# Mutations in a minibinder designed against PilT

The target was the twitching motility protein PilT from Oscillospiraceae, possibly a single domain of it.

Target sequence: MIKIHIGLKGSGKTPKLIQAVNAAIEVEKGNVVCITEGNRLMHDISHKARMVNTESFDIRNMDMFEGFLCGIIAQDYDVTHIFIDSIFKSVPSATMADLESFVEKLENLEEQFHVSFTMMVSAEESEAGTNLKKYIA

Starting binder sequence: MEEEEKKKKKKEKMIKILENAIENLKEMVKNLEEKIDDNDNTILKKGKKALEILIEEKEEKVEKLKKQ

Predicted complex (target, then binder):
Amino acid sequence: MIKIHIGLKGSGKTPKLIQAVNAAIEVEKGNVVCITEGNRLMHDISHKARMVNTESFDIRNMDMFEGFLCGIIAQDYDVTHIFIDSIFKSVPSATMADLESFVEKLENLEEQFHVSFTMMVSAEESEAGTNLKKYIA
Amino acid sequence: MEEEEKKKKKKEKMIKILENAIENLKEMVKNLEEKIDDNDNTILKKGKKALEILIEEKEEKVEKLKKQ
């Protein structure tokens, strides 16, 4: 399963992310990972989720972020759901076009490793192309 | 004097942050290598290569900071 929540700052994405992560912990058979920039969510998300902070890694592009996802999966094959928050903060050089191409990478990882993805995108829905629109919640 | 001491401490903190990130990334690469050896996996091979590039870039930054 791939799901994308898109909207500008103040559009309700953070409450949706928190609710979705905490709900996933209750139903997932495996481990839940939440990737974000910084520590702002630490008090709102269950301790059962593994919080991964991208801040210190200085990930420069989406290929490196894909490698980072692969590293997370390789560390723990029991991961069943990865939540991706603050992608433009984690990868400052990323564009909406980069995210369009990146959806295909998520599809490949989902199919091969049986991991669900939920990605929060700080943009207007009108900026989304075909690949992102396919999964907009 | 006091200003130079602040610059030295800031540089030392930056080096420690980079070294910790490098250690974490190297652990990820080690785990990827183990999984690749178990399977012929193009996705994991590409992911490993991307992380190796990131590690190299951070090691170069550490080297530059230590030479300042």

All structures and effects on binding were computed from predictions of the interface, and none was measured.

## Step 1

Asn24Ile/Leu25Lys/Lys35Ala was predicted to be severely damaging relative to the starting binder, which remained the template (the best design so far). In the binder's first helix, Asn24 and Leu25 had rested against target Phe57, and Lys35 against target Ala74 and Tyr77. The mutant could not be placed reliably. A charged lysine beside the aromatic ring was one plausible cause.

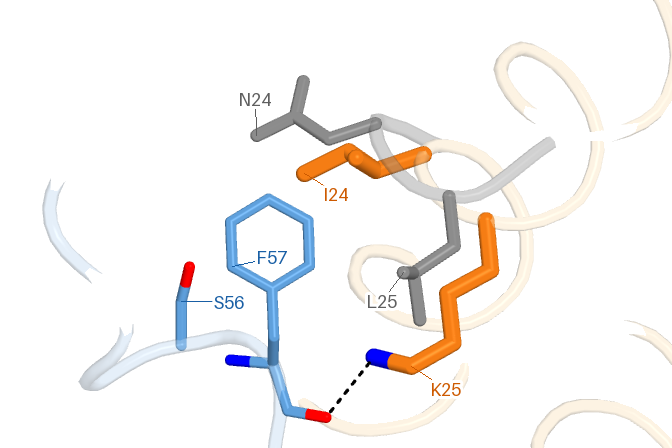
Binder mutations Leu25Lys and Asn24Ile near target Ser56 and Phe57, with old side chains in gray, new ones in orange and target residues in blue. Each close-up shows one of several predicted models, with close polar atoms joined by dashes; only those that persist from model to model count as bonds in the text.

## Step 2

With Leu51Asn/Glu57Gln, predicted affinity fell sharply. In the binder's second helix, Asn51 traded leucine's nonpolar contact with target Gly67 for a hydrogen bond to its backbone. Gln57 still touched target Arg60 but could not form a salt bridge, and binder Leu44 left target Cys70. Glycine exposes a flat patch of helix, which a hydrophobic side chain probably covered better.

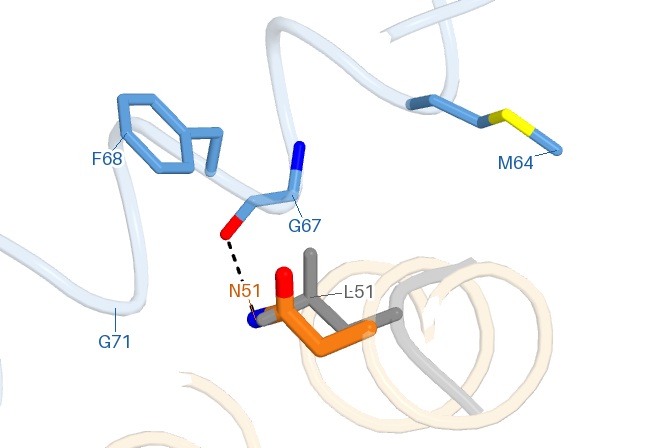
Leu51Asn with target Met64, Gly67, Phe68 and Gly71.

## Step 3

Ile17Asp/Leu18Asn was predicted to be advantageous and became the template. Both first-helix positions lay at the rim: Asp17 grazed target Ser56 as isoleucine had, while Asn18 brushed target Ser56 and Asp58, where leucine had made no lasting contact. Binder Lys58 gained a salt bridge to target Asp58 and lost its hydrogen bond to the target Phe57 backbone. Polar residues may have suited this exposed edge, although their own contacts explained little.

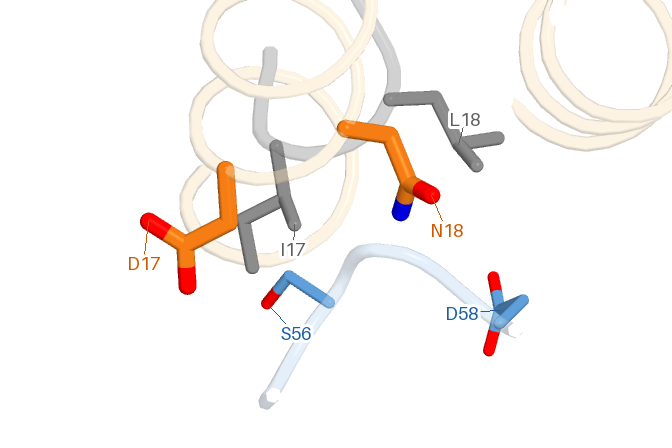
Ile17Asp and Leu18Asn with target Ser56 and Asp58.

## Step 4

The Ala21Leu/Ile53Met/Lys61Asp mutant was predicted to bind far more weakly than the new template. Leu21 extended alanine's contact with target Phe57 to Ser56, but binder Asn24 and Lys58 lost touch with the ring, suggesting crowding. Met53 made less contact with target Met64 than isoleucine had. Asp61 replaced a salt bridge to target Asp58 with like-charge proximity, and the bridge from binder Lys58 also disappeared.

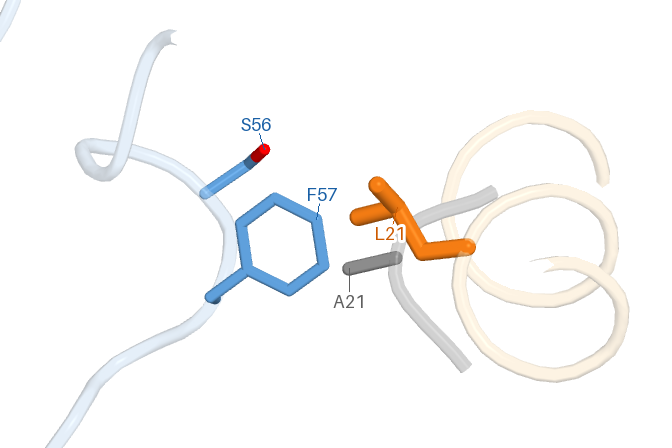
Ala21Leu with target Ser56 and Phe57.

## Step 5

Leu25Ile/Leu32Asn/Ile43Phe gave a much lower predicted affinity. Ile25 stayed against target Phe57, and Phe43, in the second helix, spread beyond target Asn108 to Glu66, Lys105 and Leu109. Asn32, however, only skimmed target Cys70, Gly71 and Ala74, which leucine had covered. A shorter, polar side chain was probably a poor match for this nonpolar patch.

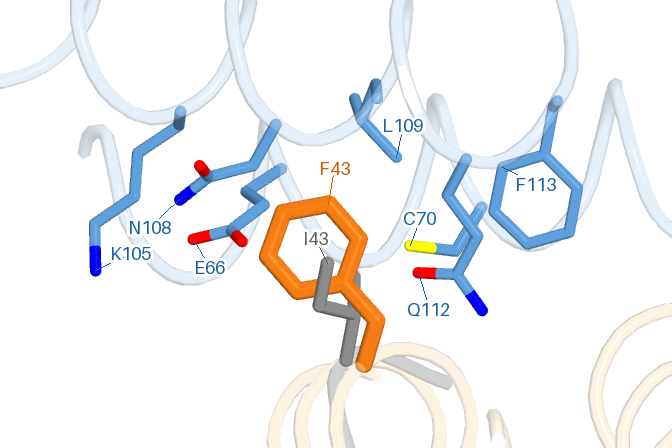
Ile43Phe with target Glu66, Cys70, Lys105, Asn108, Leu109, Gln112 and Phe113.

## Step 6

Leu25Phe/Met28Arg/Leu51Ile was predicted to be very harmful. No dependable binding arrangement emerged. Leu25 had contacted target Phe57, Met28 had lain across target Phe68, Gly71 and Gln75, and Leu51 had covered target Gly67. Burying arginine's charge would be costly, although the altered shapes at the other positions could also have contributed.

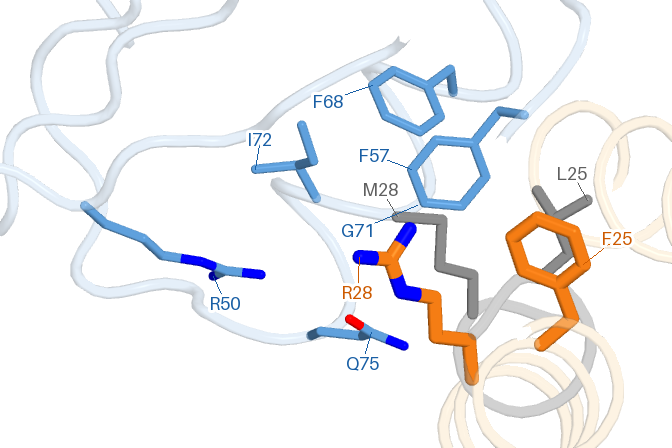
Met28Arg and Leu25Phe with target Arg50, Phe57, Phe68, Gly71, Ile72 and Gln75.

## Step 7

Predicted affinity dropped steeply with Gly47His/Leu54Phe. The binder also adopted a different pose. Gly47, in the second helix, had just reached target Gly67 and Cys70, whereas His47 met target Phe57, Phe68 and Gly71 and hydrogen-bonded to Gln75 and the Phe68 backbone. Position 54 moved from target Ile59 and Met64 to Glu66, Gly67 and Cys70. The original arrangement apparently lacked room for the added bulk.

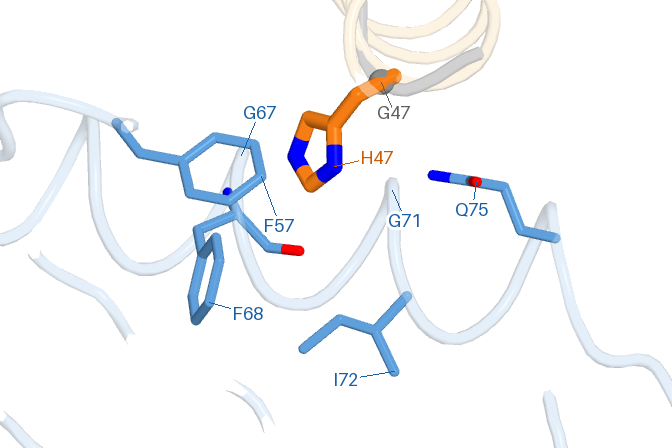
Gly47His with target Phe57, Gly67, Phe68, Gly71, Ile72 and Gln75, with the old binder laid onto the new pose.

## Step 8

For Asn41Gln/Leu44Thr/Ile53Leu, predicted affinity was lower. Lengthening the binder's loop residue Asn41 removed its hydrogen bond to target Gln112. Leu44 had sat against target Cys70 and Phe113, but the smaller threonine only grazed Gln112 and Phe113. Leu53 preserved the contact with target Met64, so the cost probably arose near the loop. Elsewhere, binder Asn24 gained a hydrogen bond to target Gln75, and binder Leu32 left target Gly71.

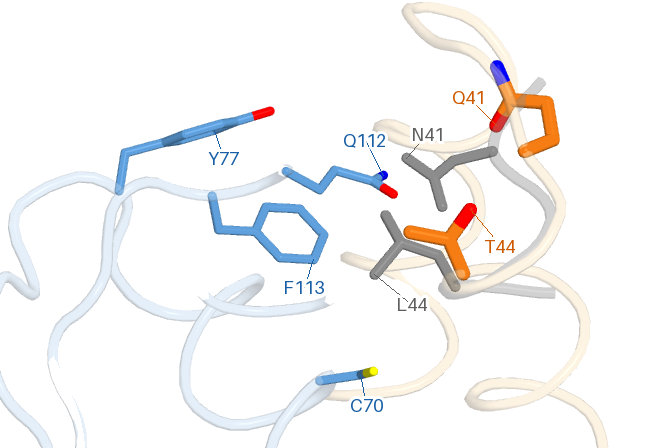
Leu44Thr and Asn41Gln with target Cys70, Tyr77, Gln112 and Phe113.

## Step 9

Ala21Pro/Leu25Val/Gly47Ile was predicted to be highly damaging. The complex was too uncertain to assign contacts. Ala21 and Leu25 had both touched target Phe57; proline could have distorted their helix, and valine offered less reach. Isoleucine at position 47, like histidine earlier, may have obstructed the close approach to target Gly67 and Cys70.

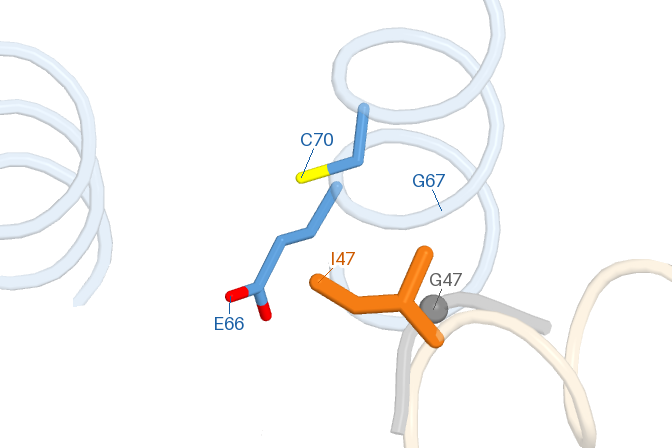
Gly47Ile with target Glu66, Gly67 and Cys70.

## Step 10

Leu54Ala/Glu57Leu lowered predicted affinity greatly. Ala54 retained leucine's contact with target Met64 but no longer reached target Ile59. Leu57 lay against target Arg60 with no polar group to replace the salt bridge. The step thus probably removed hydrophobic cover while leaving a charge without a partner.

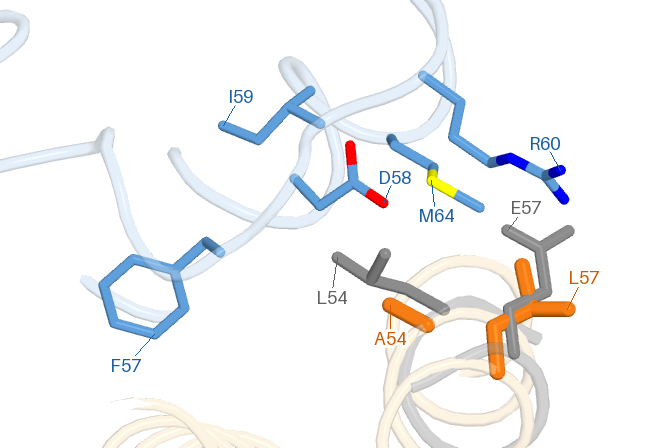
Leu54Ala and Glu57Leu with target Phe57, Asp58, Ile59, Arg60 and Met64.

## Step 11

Ile43Thr/Glu57Gln was predicted to be tolerated, with no clear gain, and was not carried forward. Thr43 gave up isoleucine's contact with target Asn108 for light contacts with Glu66, Cys70, Leu109 and Gln112. Gln57 replaced the salt bridge to target Arg60 with a hydrogen bond. A neutral polar partner therefore seemed sufficient, which pointed to Leu51Asn as the likelier problem in step 2.

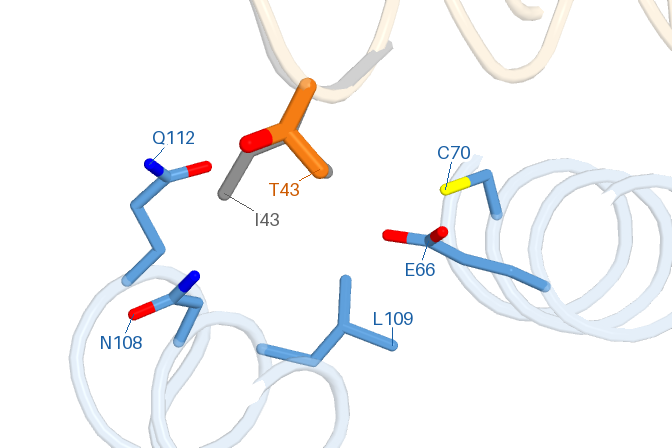
Ile43Thr with target Glu66, Cys70, Asn108, Leu109 and Gln112.

## Step 12

With Glu27Met/Ile43Ala/Lys58Ala, the binder was predicted to bind much more weakly. Position 27 remained marginal to target Gln75, and Ala43 left target Asn108, merely brushing Cys70 and Gln112. Ala58 lost everything lysine had supplied: a hydrogen bond to the target Ser56 backbone, contact with Phe57 and the salt bridge to Asp58. Since a smaller residue had been accommodated at position 43, the lysine was probably the greater loss.

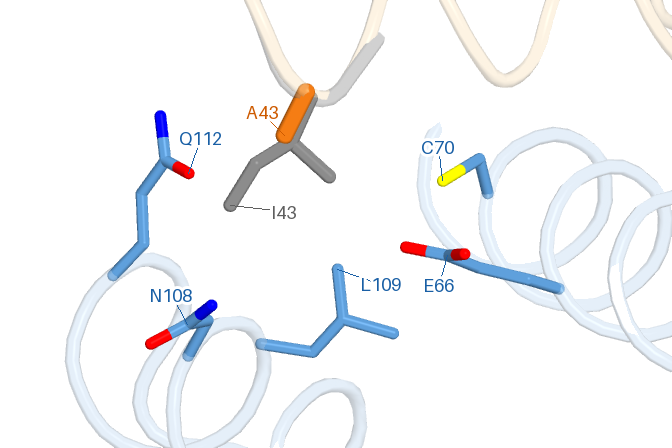
Ile43Ala with target Glu66, Cys70, Asn108, Leu109 and Gln112.

## Step 13

Lys46Trp/Leu51Asn was predicted to be strongly harmful. Trp46 removed a positive charge near target Lys105, contacted target Asp63, Met64 and Glu66, and hydrogen-bonded to the Asp63 backbone. As in step 2, Asn51 bonded to the target Gly67 backbone while binder Leu44 lost target Cys70. The repetition suggested that Leu51 helped seat the second helix.

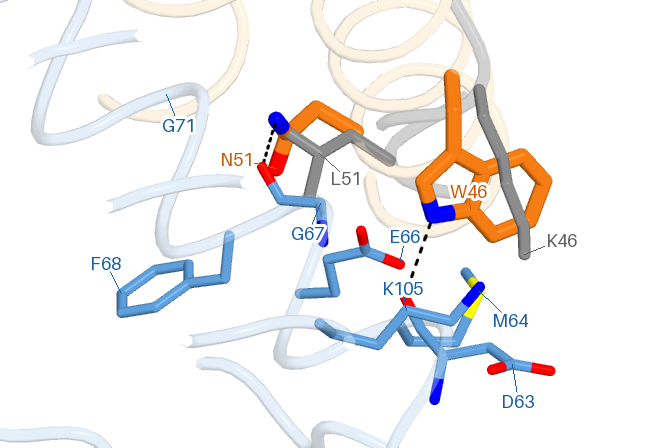
Lys46Trp and Leu51Asn with target Asp63, Met64, Glu66, Gly67, Phe68, Gly71 and Lys105.

## Step 14

Asp17Gly/Leu32Pro/Lys35Arg brought a large fall in predicted affinity. Gly17 lost a faint contact with target Ser56. Pro32 kept target Ala74 but uncovered Cys70 and Gly71, while Arg35 stayed on target Tyr77, left Ala74 and hydrogen-bonded to the Ile73 backbone. Incomplete cover at position 32 again seemed a likely cause, and both glycine and proline tend to destabilize helices.

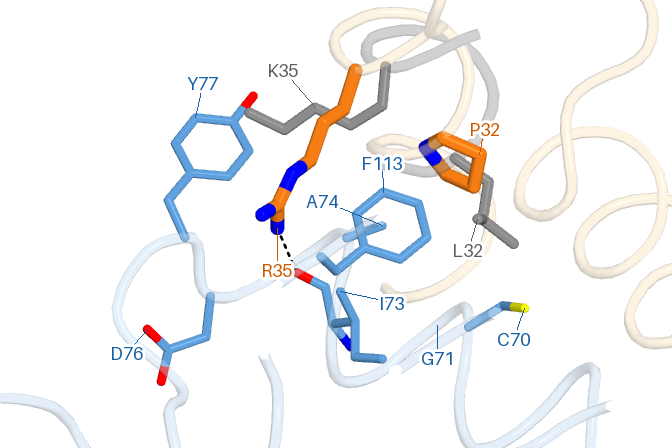
Lys35Arg and Leu32Pro with target Cys70, Gly71, Ile73, Ala74, Asp76, Tyr77 and Phe113.

## Step 15

Asp17Met/Ala50Asn/Leu54Met was predicted to be harmless but no improvement, so the template was kept. Met17 made fuller contact with target Ser56, as did Asn50 with target Asp63 and Met64. Met54 retained target Ile59 and Met64 and also reached Phe57. Flexible and close to leucine in size, methionine apparently fitted this hydrophobic site.

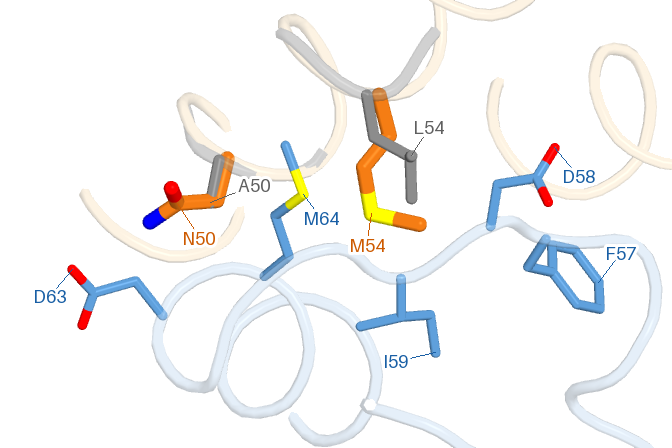
Leu54Met and Ala50Asn with target Phe57, Asp58, Ile59, Asp63 and Met64.

## Step 16

Predicted affinity fell with Lys46Glu/Leu54Trp/Glu57Gln. Glu46 turned the like-charge pairing with target Lys105 into a salt bridge, and Gln57 again hydrogen-bonded to target Arg60. Trp54 added target Phe57 and Phe68 to leucine's contacts, but binder Ile53 lost target Met64, and binder Ile43 and Lys58 shifted partners. The bulky ring may have displaced the helix, masking any benefit from the charge reversal.

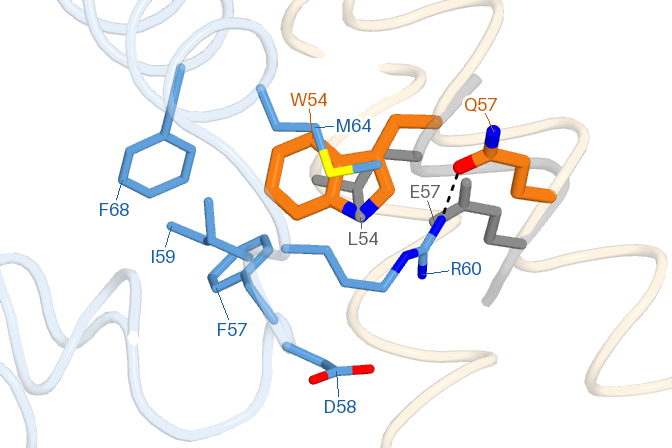
Leu54Trp and Glu57Gln with target Phe57, Asp58, Ile59, Arg60, Met64 and Phe68.

## Step 17

The predicted affinity of Ile43Tyr/Leu44Gln was far lower. Tyr43 added a hydrogen bond to target Asn108 and a contact with Gln112, but binder Asn41 lost its own bond to Gln112. Gln44 kept target Phe113 and lost Cys70. Together with step 8, this suggested that position 44 needed a hydrophobic side chain spanning both residues.

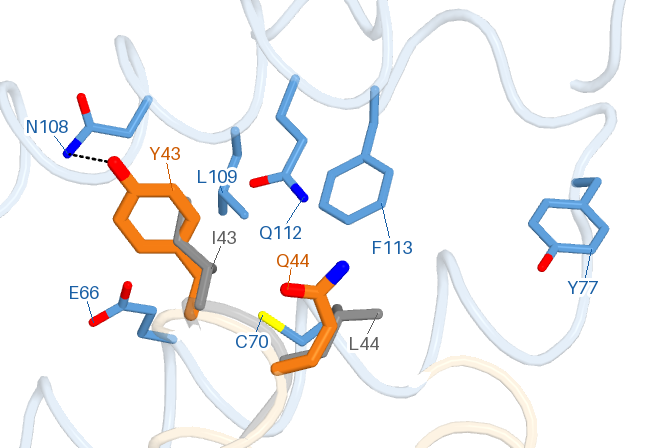
Ile43Tyr and Leu44Gln with target Glu66, Cys70, Tyr77, Asn108, Leu109, Gln112 and Phe113.

## Step 18

Leu25Gly/Ile43Val was predicted to be very damaging. Gly25 retained only a trace of leucine's contact with target Phe57, and Val43 moved from target Asn108 to Leu109. Because valine resembles the threonine tolerated at position 43, the glycine was the stronger suspect, probably uncovering the ring and loosening the first helix.

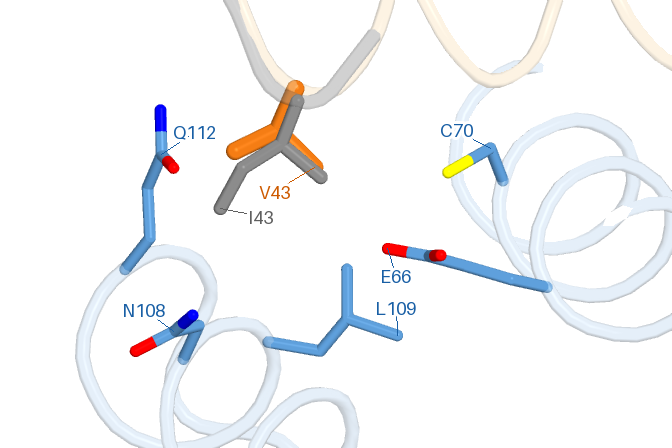
Ile43Val with target Glu66, Cys70, Asn108, Leu109 and Gln112.

## Step 19

The Asn24Thr/Glu27Asp/Asn31Phe mutant was predicted to bind more tightly and became the template. Thr24 preserved the contact with target Phe57. Asp27 hydrogen-bonded to target Gln75, which the longer glutamate had only grazed. Phe31 contacted target Ala74 and Gln75 as asparagine had, presumably burying more nonpolar surface. The individual contributions were not separated.

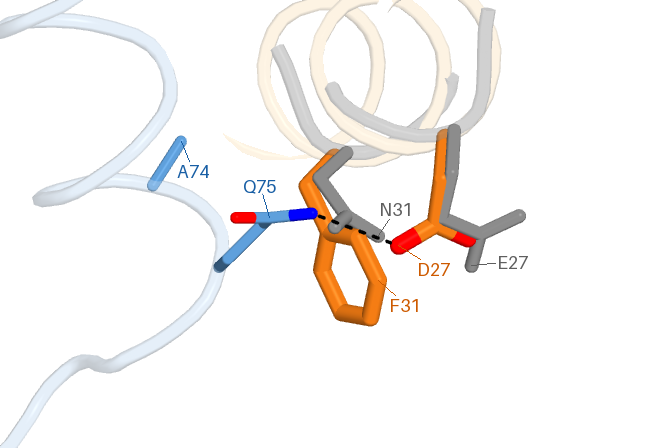
Asn31Phe and Glu27Asp with target Ala74 and Gln75.

## The resulting design

The best design was Ile17Asp/Leu18Asn/Asn24Thr/Glu27Asp/Asn31Phe, combining steps 3 and 19. Its interface was modelled with confidence, and its predicted affinity was much higher than that of the starting binder.

Final binder sequence: MEEEEKKKKKKEKMIKDNENAIETLKDMVKFLEEKIDDNDNTILKKGKKALEILIEEKEEKVEKLKKQ

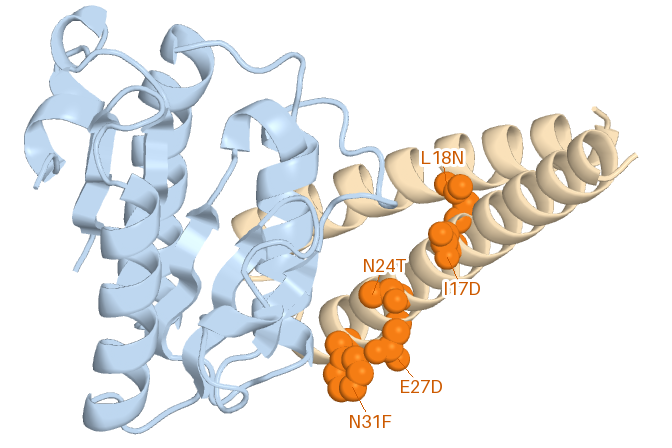
The final complex, with the target in pale blue, the binder in pale orange and side chains that differ from the start as orange spheres.

## What the predictions favored

Mutations were always made in groups, so preferences at single positions remained inferences. The predictions favored a hydrophobic core on the target helix running from Asp63 to Gln75, extending to target Phe57 and Phe113. Binder Leu25 covered target Phe57 and Phe68, Met28 and Leu32 covered the surface around target Gly71, Leu44 spanned target Cys70 and Phe113, and Leu51 lay over target Gly67. Every step that replaced one of these was predicted to be harmful. Binder position 54 accepted leucine or methionine against target Met64, while positions 21 and 47 appeared to need small residues.

Around this core, the favored binder had Lys58 and Lys61 paired with target Asp58, glutamate or glutamine at position 57 facing target Arg60, and Asn41 bonded to target Gln112. Both predicted gains came at the periphery of the first helix, one with polar residues at positions 17 and 18, the other with Thr24 beside target Phe57 and Asp27 and Phe31 beside target Gln75.

The predictions disfavored polar or shortened side chains in the core, added bulk where the helices approached closely, new prolines or glycines within the first helix, and negative charge at binder position 61. Extra contacts from large aromatic residues in the second helix never accompanied a higher predicted affinity.